The target is the RNA-binding protein KhpA from the Microgenomates group: MLNLTKYLVSNLVDHPESVLVTENIDESNTHLISITVDPVDMGKVIGKGGKIINAIRELVKVKAIKQGLRVRVMLTDQNQTDSSFPSAPPATLPENE

The starting design is an 88-residue minibinder: DDDSDDLLVAVIKDGDEEYLGFAIVRGDSAKLVIFDEDDNVVAEADVPTSDDEEIAREMLRLFRKYRGRDYPDYVLVNFNGALYIYVN

Predicted complex (target, then binder):
Amino acid sequence: MLNLTKYLVSNLVDHPESVLVTENIDESNTHLISITVDPVDMGKVIGKGGKIINAIRELVKVKAIKQGLRVRVMLTDQNQTDSSFPSAPPATLPENE
Amino acid sequence: DDDSDDLLVAVIKDGDEEYLGFAIVRGDSAKLVIFDEDDNVVAEADVPTSDDEEIAREMLRLFRKYRGRDYPDYVLVNFNGALYIYVN
Repeated sequence: MLNLTKYLVSNLVDHPESVLVTENIDESNTHLISITVDPVDMGKVIGKGGKIINAIRELVKVKAIKQGLRVRVMLTDQNQTDSSFPSAPPATLPENE
Repeated sequence: DDDSDDLLVAVIKDGDEEYLGFAIVRGDSAKLVIFDEDDNVVAEADVPTSDDEEIAREMLRLFRKYRGRDYPDYVLVNFNGALYIYVN
């Protein structure tokens, strides 16, 4: 699921080196697929009227149903916290650390 | 409204096997990719068409080549922006 999603998104964007796809399971046992791209590529992944991101969601959903999983797909950019320069000291992330 | 890329998702059903794929449409051409059940890329092609029905036929051709089978009985369904290919 993750490798397929990453390959697809990497083919859509101008900055494939910035593409990150992660999976987390929430307390409801729903698999959250998080897609992170360079901010300039957000529109390429969303598409006109959201049709690209909706197609991606459909692809992921088909895979999840075959595996008996519930899934959600999120799209974010990476402009807020640069991984090379932490936005805060390791102990000061507001909520999650 | 004609300047944006388009994405066609493909689901290929071969009995109990299910293969996922996609076509990225740019201008007058498309890039087709097929994955196996383990999410490995098993086939790719660039085709000189942007028409959904031609893309569906090219996706089936690519799948036939990958599988080494003719699949003479098939159904192609385009539903809600996704291409479903049922082969036998």

The site is largely helical, and the binder covers it with a sheet. At the hydrophobic centre, binder Leu7, Val9, Leu20, Phe22 and Ile24 meet target Leu4, Leu8, Leu12, Ile52, Ala55 and Leu59. Around this patch the target offers polar partners, including its N-terminal backbone, Tyr7, Asn11, Lys51, Glu58, Lys63 and Lys66. All structures and effects on binding described here are computed predictions, not measurements. Each round makes substitutions in the best binder so far, called the reference.

Round 1 puts arginine in place of Glu18 and leucine in place of Asp39. Following these substitutions, the target is predicted to be bound far worse than by the reference. Asp39 forms a hydrogen bond to the backbone of target Met1 and a salt bridge with target Lys63, neither of which a leucine side chain can make. That is a plausible cost, but the variant cannot be placed reliably on the target.

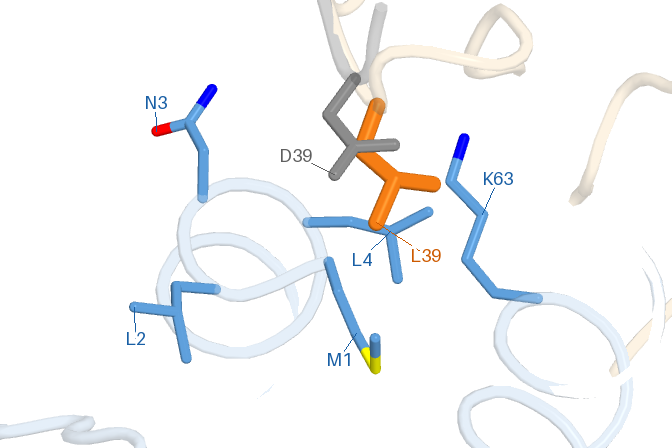
Leucine in place of Asp39, overlaid on the earlier pose near target Met1 to Leu4 and Lys63, with the old side chain gray, the new one orange and target residues blue. Throughout, dashed lines are the polar contacts of just the one model drawn; the text goes by what most predictions agree on, which may be fewer bonds.

Round 2 tries glutamate in place of Asp1 and phenylalanine in place of Leu7. This variant is expected to perform far worse than the reference. Asp1 has no lasting contact, whereas Leu7 nestles among target Leu8, Ile52 and Ala55. An aromatic ring may be too bulky there, though no dependable model of the complex emerges to show it.

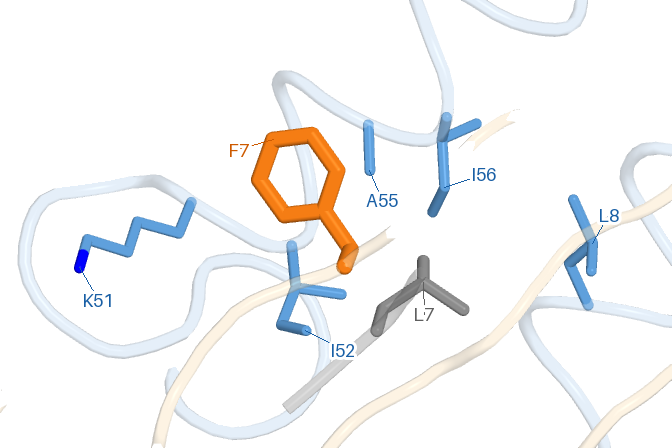
Phenylalanine in place of Leu7, with target Leu8, Ile52, Ala55 and Ile56.

Round 3 brings methionine in place of Asp5, glutamate in place of Lys13, tyrosine in place of Leu20 and glutamate in place of Asp39. Predicted affinity improves over the reference.

On the first strand, Asp5 only grazes target Ile52, while methionine lies against target Leu12, Lys44 and Ile52. In its loop, Glu39 keeps the salt bridge to target Lys63 and extends its hydrogen bonding from the backbone of target Met1 to that of Asn3 and Leu4. The extra methylene probably helps the carboxylate reach the start of the helix, where backbone amides lack partners. Tyr20 keeps leucine's contacts except target Val62, and Glu13 scarcely reaches target Lys66. No substitution can be credited alone, and all four carry forward.

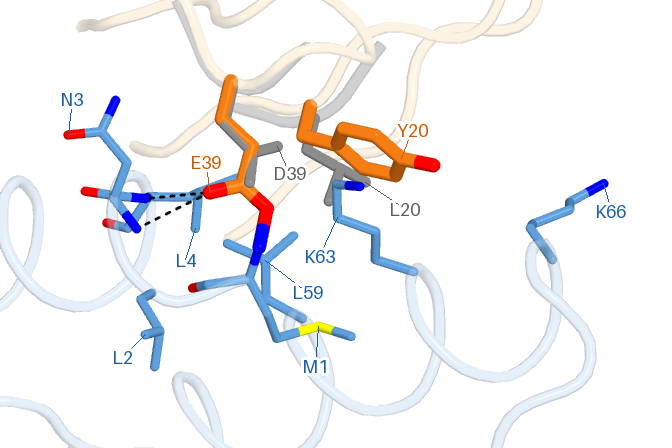
Glutamate in place of Asp39 and tyrosine in place of Leu20, with target Met1 to Leu4, Leu59 and Lys63.

Round 4 tests lysine in place of Glu18 and of Glu44, and phenylalanine in place of Ile24 and of Tyr84. The modelled interaction is greatly weakened. Lys18 forfeits a salt bridge to target Lys66. Phe24 adds contact with target Leu8, but neighbouring binder Phe22 leaves target Tyr7 and binder Leu7 leaves target Ile56, suggesting that the central packing is disturbed.

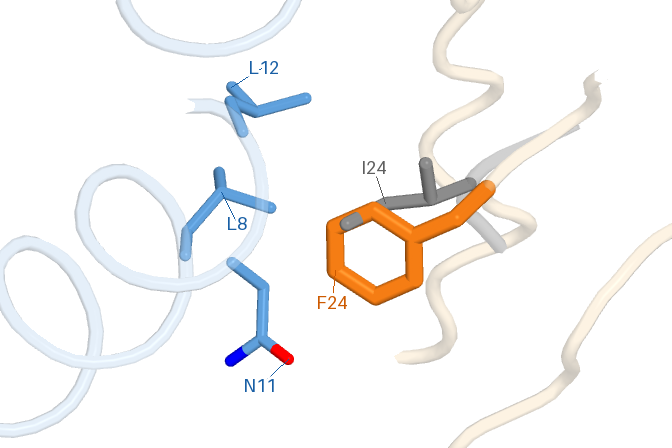
Phenylalanine in place of Ile24, with target Leu8, Asn11 and Leu12.

Round 5 uses serine in place of Leu7, methionine in place of Val9, and isoleucine in place of Val11 and of Val33. After these substitutions, computed affinity is much lower. Leu7 touches target Leu8, Ile52, Ala55 and Ile56, whereas small, polar serine retains only Ile52. Met9 additionally reaches target Glu58, and both isoleucines keep the valines' partners, so an underfilled hydrophobic pocket is a likely cause.

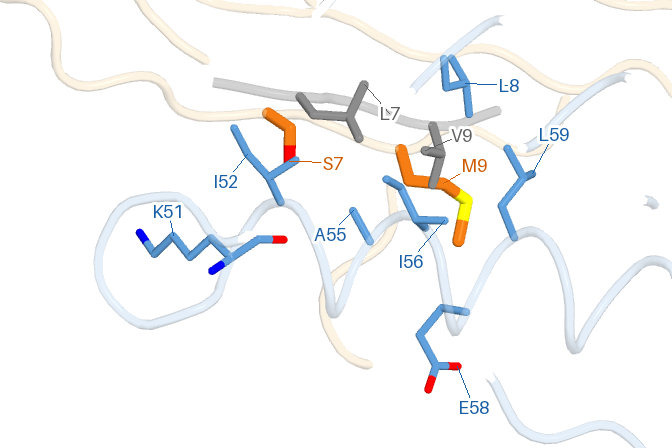
Serine in place of Leu7 and methionine in place of Val9, with target Leu8, Ile52, Ala55, Ile56 and Leu59.

Round 6 puts glutamate in place of Asp6, tyrosine in place of Ala10, arginine in place of Glu13 and phenylalanine in place of Glu39. The target is predicted to be bound far less well. Phe39 still rests against target Met1, Leu4 and Lys63, but without the carboxylate's hydrogen bonds or salt bridge. Glu6 loses the bridge to target Lys51 despite keeping its charge. Positions 10 and 13 stay marginal, so the lost polar contacts seem the likelier explanation.

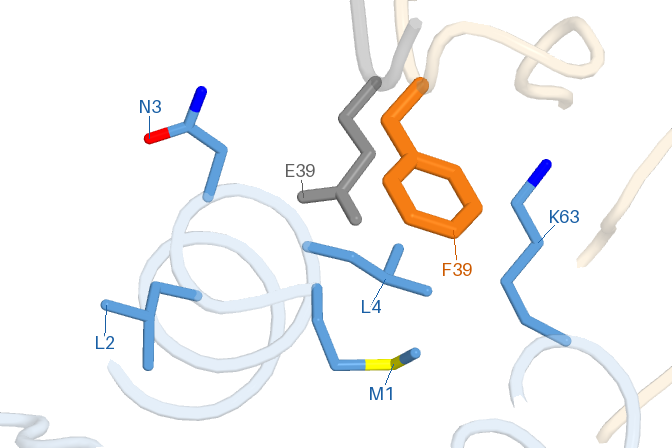
Phenylalanine in place of Glu39, with target Met1 to Leu4 and Lys63.

Round 7 combines leucine in place of Glu18 and of Phe22, methionine in place of Ile24 and aspartate in place of Asn80. In the prediction, the variant performs far below the reference. Leu18 loses target Lys66 and Met24 loses target Leu12, while Leu22 keeps the ring's partners. Asn80 hydrogen-bonds to target Glu58; aspartate sets a negative charge beside that acid, which may offset its new salt bridge to target Lys61.

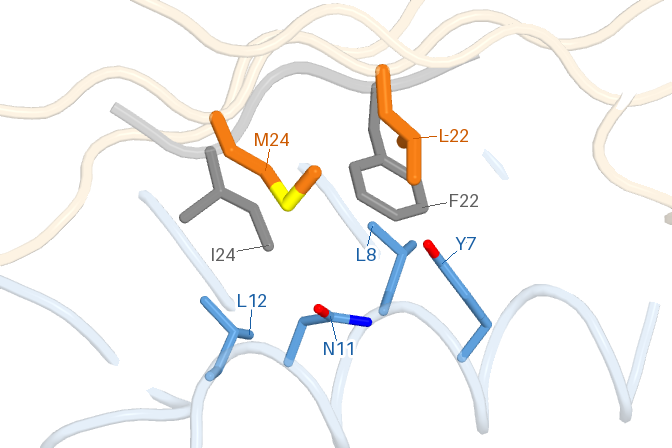
Leucine in place of Phe22 and methionine in place of Ile24, with target Tyr7, Leu8, Asn11 and Leu12.

Round 8 tries glutamate in place of Asp6, aspartate in place of Glu13, methionine in place of Phe22 and asparagine in place of Ile24. Expected affinity declines steeply. Polar Asn24 only skims target Asn11 and Leu12, which isoleucine covers, and binder Lys31 loses its hydrogen bond to that asparagine. Glu6 again misses target Lys51. Met22 keeps its position's contacts, and a new salt bridge from Asp13 to target Lys66 apparently cannot cover the losses.

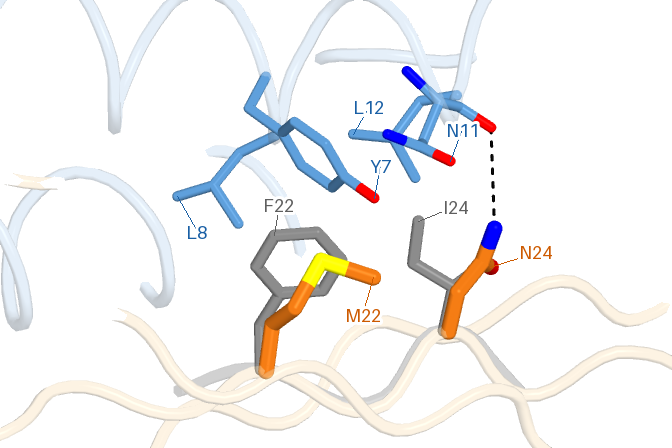
Methionine in place of Phe22 and asparagine in place of Ile24, with target Tyr7, Leu8, Asn11 and Leu12.

Round 9 introduces arginine in place of Glu18 and valine in place of Ala82. The modelled interaction is strengthened. On the sixth strand, valine reaches target Glu58, where alanine has no stable contact. Arg18 still leans on target Lys66, but exchanges a salt bridge for like charges in close proximity, and binder Asn80 loses its hydrogen bond to target Glu58. The added packing may outweigh these costs, though the contacts do not fully explain the gain. Both substitutions join the reference.

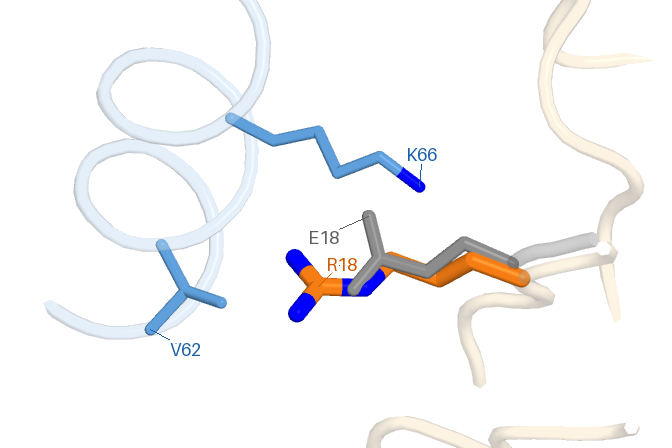
Arginine in place of Glu18, with target Val62 and Lys66.

Round 10 puts asparagine in place of Asp3, alanine in place of Gly21, lysine in place of Val75 and glutamine in place of Asn88. Afterwards, computed affinity is higher. Position 21 only brushes target Leu59, before and after, and the others make no persistent contact, so the interface offers no explanation. Alanine might steady the second strand, being less flexible than glycine. All four are kept.

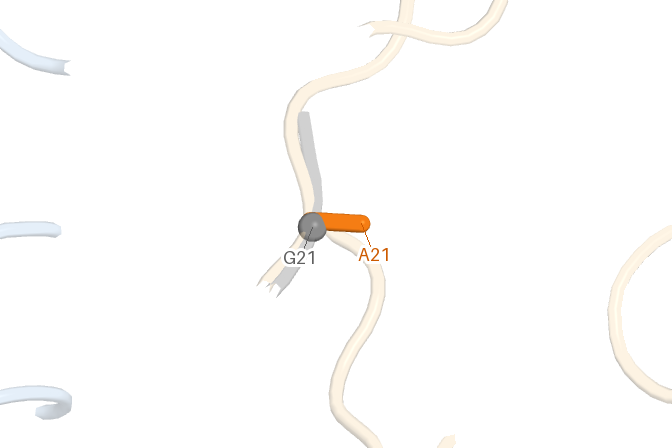
Alanine in place of Gly21, with no target residue near enough to draw.

Round 11 tests arginine in place of Ser29 and methionine in place of Phe35. The target is predicted to be bound about as well as by the reference, which stays unchanged. Position 29 remains outside the interface. Further along the third strand, methionine meets target Leu4 and Tyr7 as phenylalanine does, suggesting that a ring is not essential here.

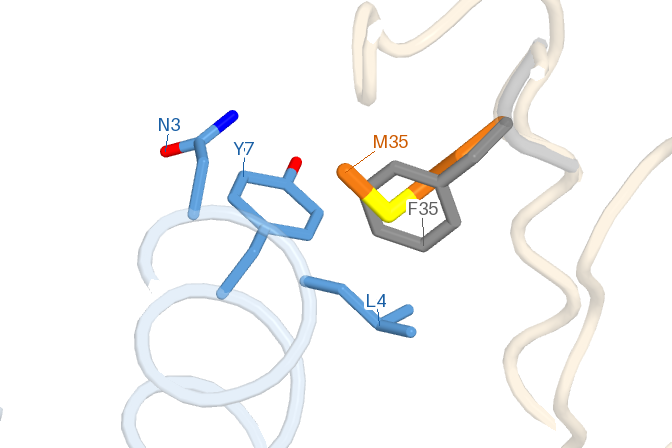
Methionine in place of Phe35, with target Asn3, Leu4 and Tyr7.

Round 12 pairs methionine in place of Phe35 with arginine in place of Lys65. The variant is expected to perform on par with the reference and is not adopted. Position 65, on the binder's helix, does not engage the target. Met35 again preserves its packing, and in both rounds binder Tyr20 slips off target Leu59 at no evident net cost.

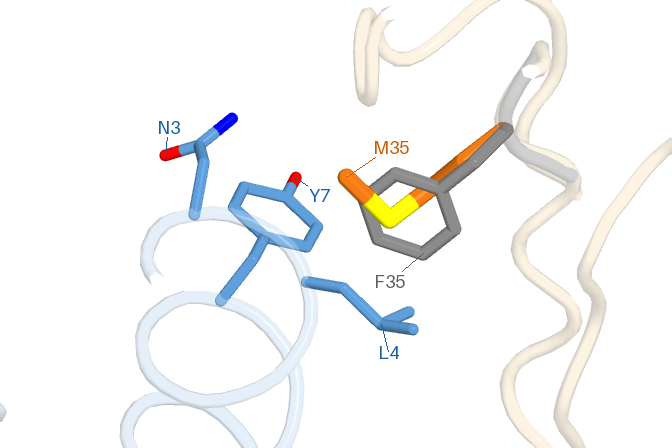
Methionine in place of Phe35, beside target Asn3, Leu4 and Tyr7.

Round 13 brings lysine in place of Arg18, glutamine in place of Ile24 and of Glu44, and phenylalanine in place of Tyr84. Predicted affinity falls far below the reference. Gln24 gains a hydrogen bond to the backbone of target Asn11, but binder Arg26 loses its own to target Leu12, and Gln44 gives up the bond to target Tyr7. Lys18 stays against target Lys66, and Phe84 settles on target Val62. The new bond may be poor compensation for those lost and for a polar group beside a leucine.

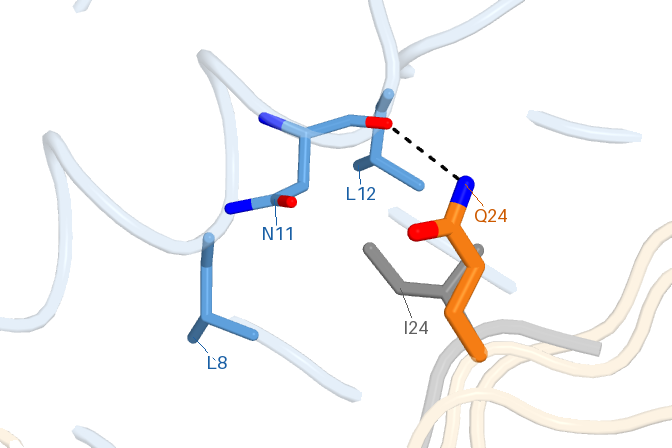
Glutamine in place of Ile24, with target Leu8, Asn11 and Leu12.

Round 14 uses asparagine in place of Asp6 and of Lys31, leucine in place of Phe22 and histidine in place of Glu37. The modelled interaction is much weakened. Each gives something up: Asn6 the salt bridge to target Lys51, Leu22 the packing against target Tyr7, the shorter Asn31 the hydrogen bond to target Asn11, and His37 the salt bridge to target Lys66. Their shares cannot be separated.

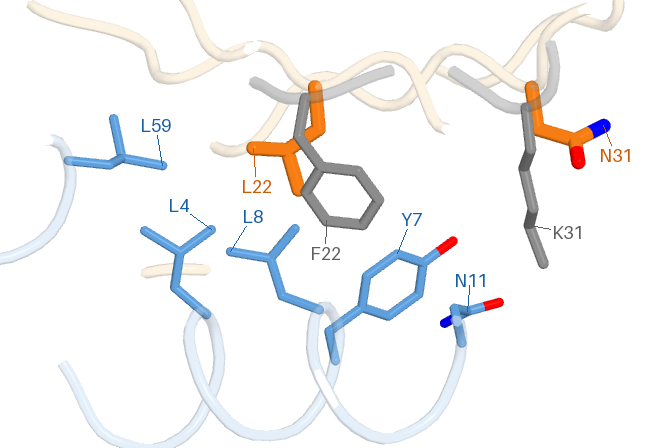
Leucine in place of Phe22 and asparagine in place of Lys31, with target Tyr7, Leu8 and Asn11.

Round 15 puts glutamate in place of Asp6, proline in place of Val9, leucine in place of Phe35 and aspartate in place of Glu39. With these substitutions, computed affinity is lower. Glu6 once more loses target Lys51, and the shorter Asp39 no longer hydrogen-bonds to target Asn3. Pro9 and Leu35 keep their partners, but binder Phe22 and Val33 part from target Tyr7. Proline, lacking a backbone amide hydrogen, may also strain the sheet.

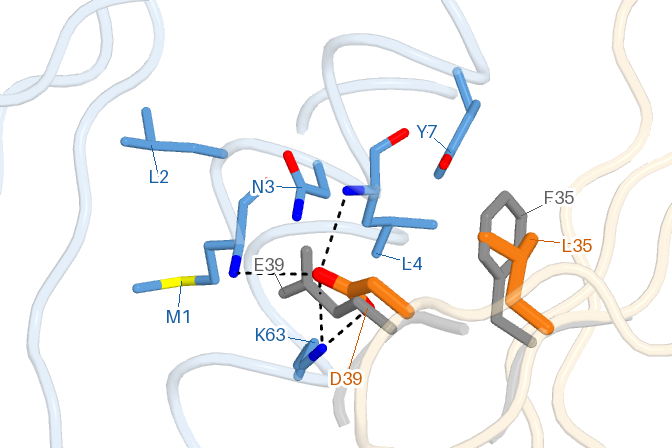
Aspartate in place of Glu39 and leucine in place of Phe35, with target Met1 to Leu4, Tyr7 and Lys63.

Round 16 tries leucine in place of Phe22 and of Lys31, alanine in place of Phe35 and proline in place of Val82. The target is predicted to be bound far more weakly. Leu22 and Ala35 both lose target Tyr7, and Leu31 cannot hydrogen-bond to target Asn11. New contacts, from Leu22 to target Leu4 and Leu59 and from Pro82 to target Val62, seem unable to compensate.

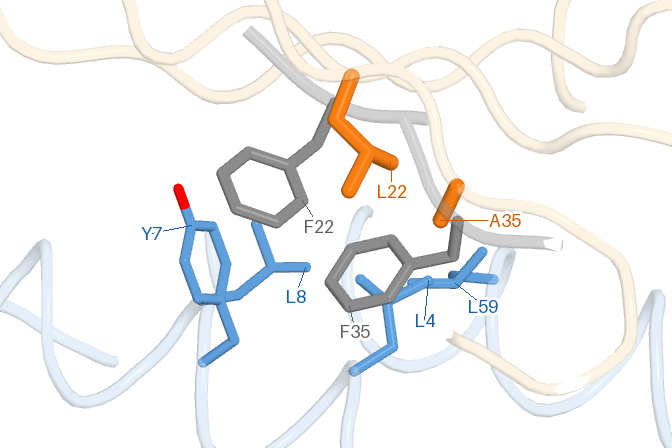
Leucine in place of Phe22 and alanine in place of Phe35, with target Leu4, Tyr7, Leu8 and Leu59.

Round 17 tests threonine in place of Arg18 and glutamate in place of Asp52. The variant is expected to perform much like the reference, which is retained. Threonine touches target Lys66 without the like charge, and binder Glu13 gains a salt bridge to that lysine. Position 52 stays clear of the target. The charge at position 18 therefore seems to matter little.

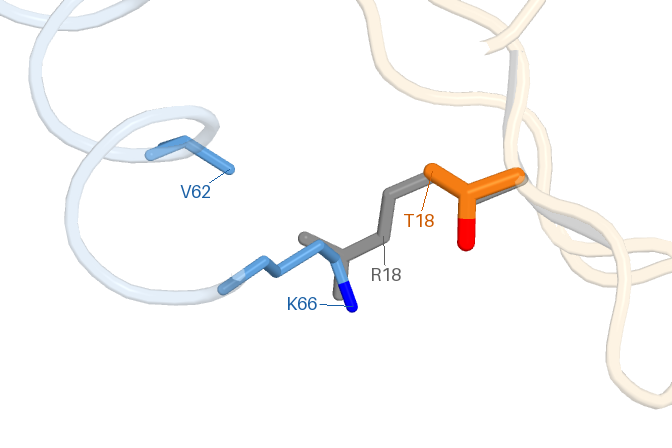
Threonine in place of Arg18, with target Val62 and Lys66.

Round 18 combines leucine in place of Tyr20, histidine in place of Arg26, valine in place of Phe35 and serine in place of Glu39. Predicted affinity drops sharply, and no trustworthy complex is obtained. In the reference, Arg26 and Glu39 hold the target's backbone at either end of its first helix, while Tyr20 and Phe35 cover target Leu4. Smaller side chains probably loosen several of these holds together.

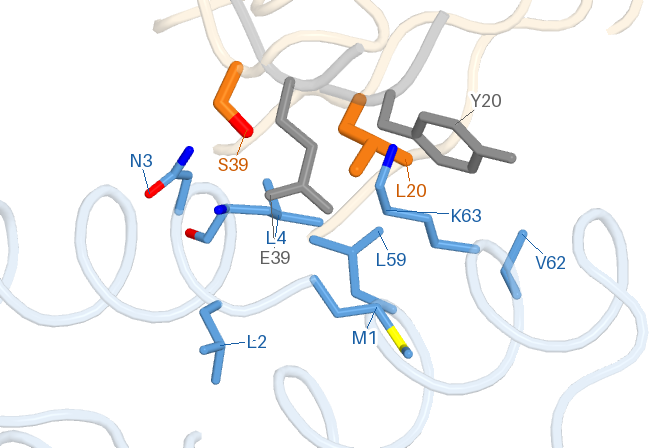
Serine in place of Glu39 and leucine in place of Tyr20, with target Met1 to Leu4, Leu59, Val62 and Lys63.

The best design carries the substitutions of rounds 3, 9 and 10 and is predicted to bind far better than the start: DDNSMDLLVAVIEDGDERYYAFAIVRGDSAKLVIFDEDENVVAEADVPTSDDEEIAREMLRLFRKYRGRDYPDYKLVNFNGVLYIYVQ

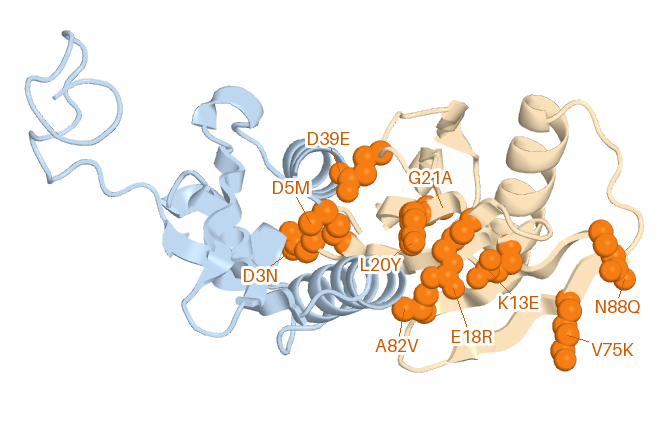
The final complex, with the target pale blue, the binder pale orange and side chains that differ from the start as orange spheres.

Against this target, the predictions favor a sheet with a closely fitted hydrophobic face. Binder Met5, Leu7 and Val9 cover the patch around target Ile52 and Ala55, Tyr20 spans target Leu4 and Leu59, Phe22 meets target Tyr7 and Leu8, and Ile24 covers target Asn11 and Leu12. Position 35 suits a large nonpolar side chain, either phenylalanine or methionine. At the rim, they favor polar groups of suitable reach: Glu39 for the target's N-terminal backbone and Lys63, Asp6 for target Lys51, Arg26 and Lys31 around target Asn11, Glu37 for target Lys66 and Glu44 for target Tyr7. Val82 adds packing at the edge, and position 18 has some latitude.

The disfavored variants resize Leu7, replace Phe22 or Ile24, lengthen or neutralize Asp6, or remove the carboxylate at position 39. Since these substitutions always come with others, each is an inferred risk to avoid, with its individual cost unknown.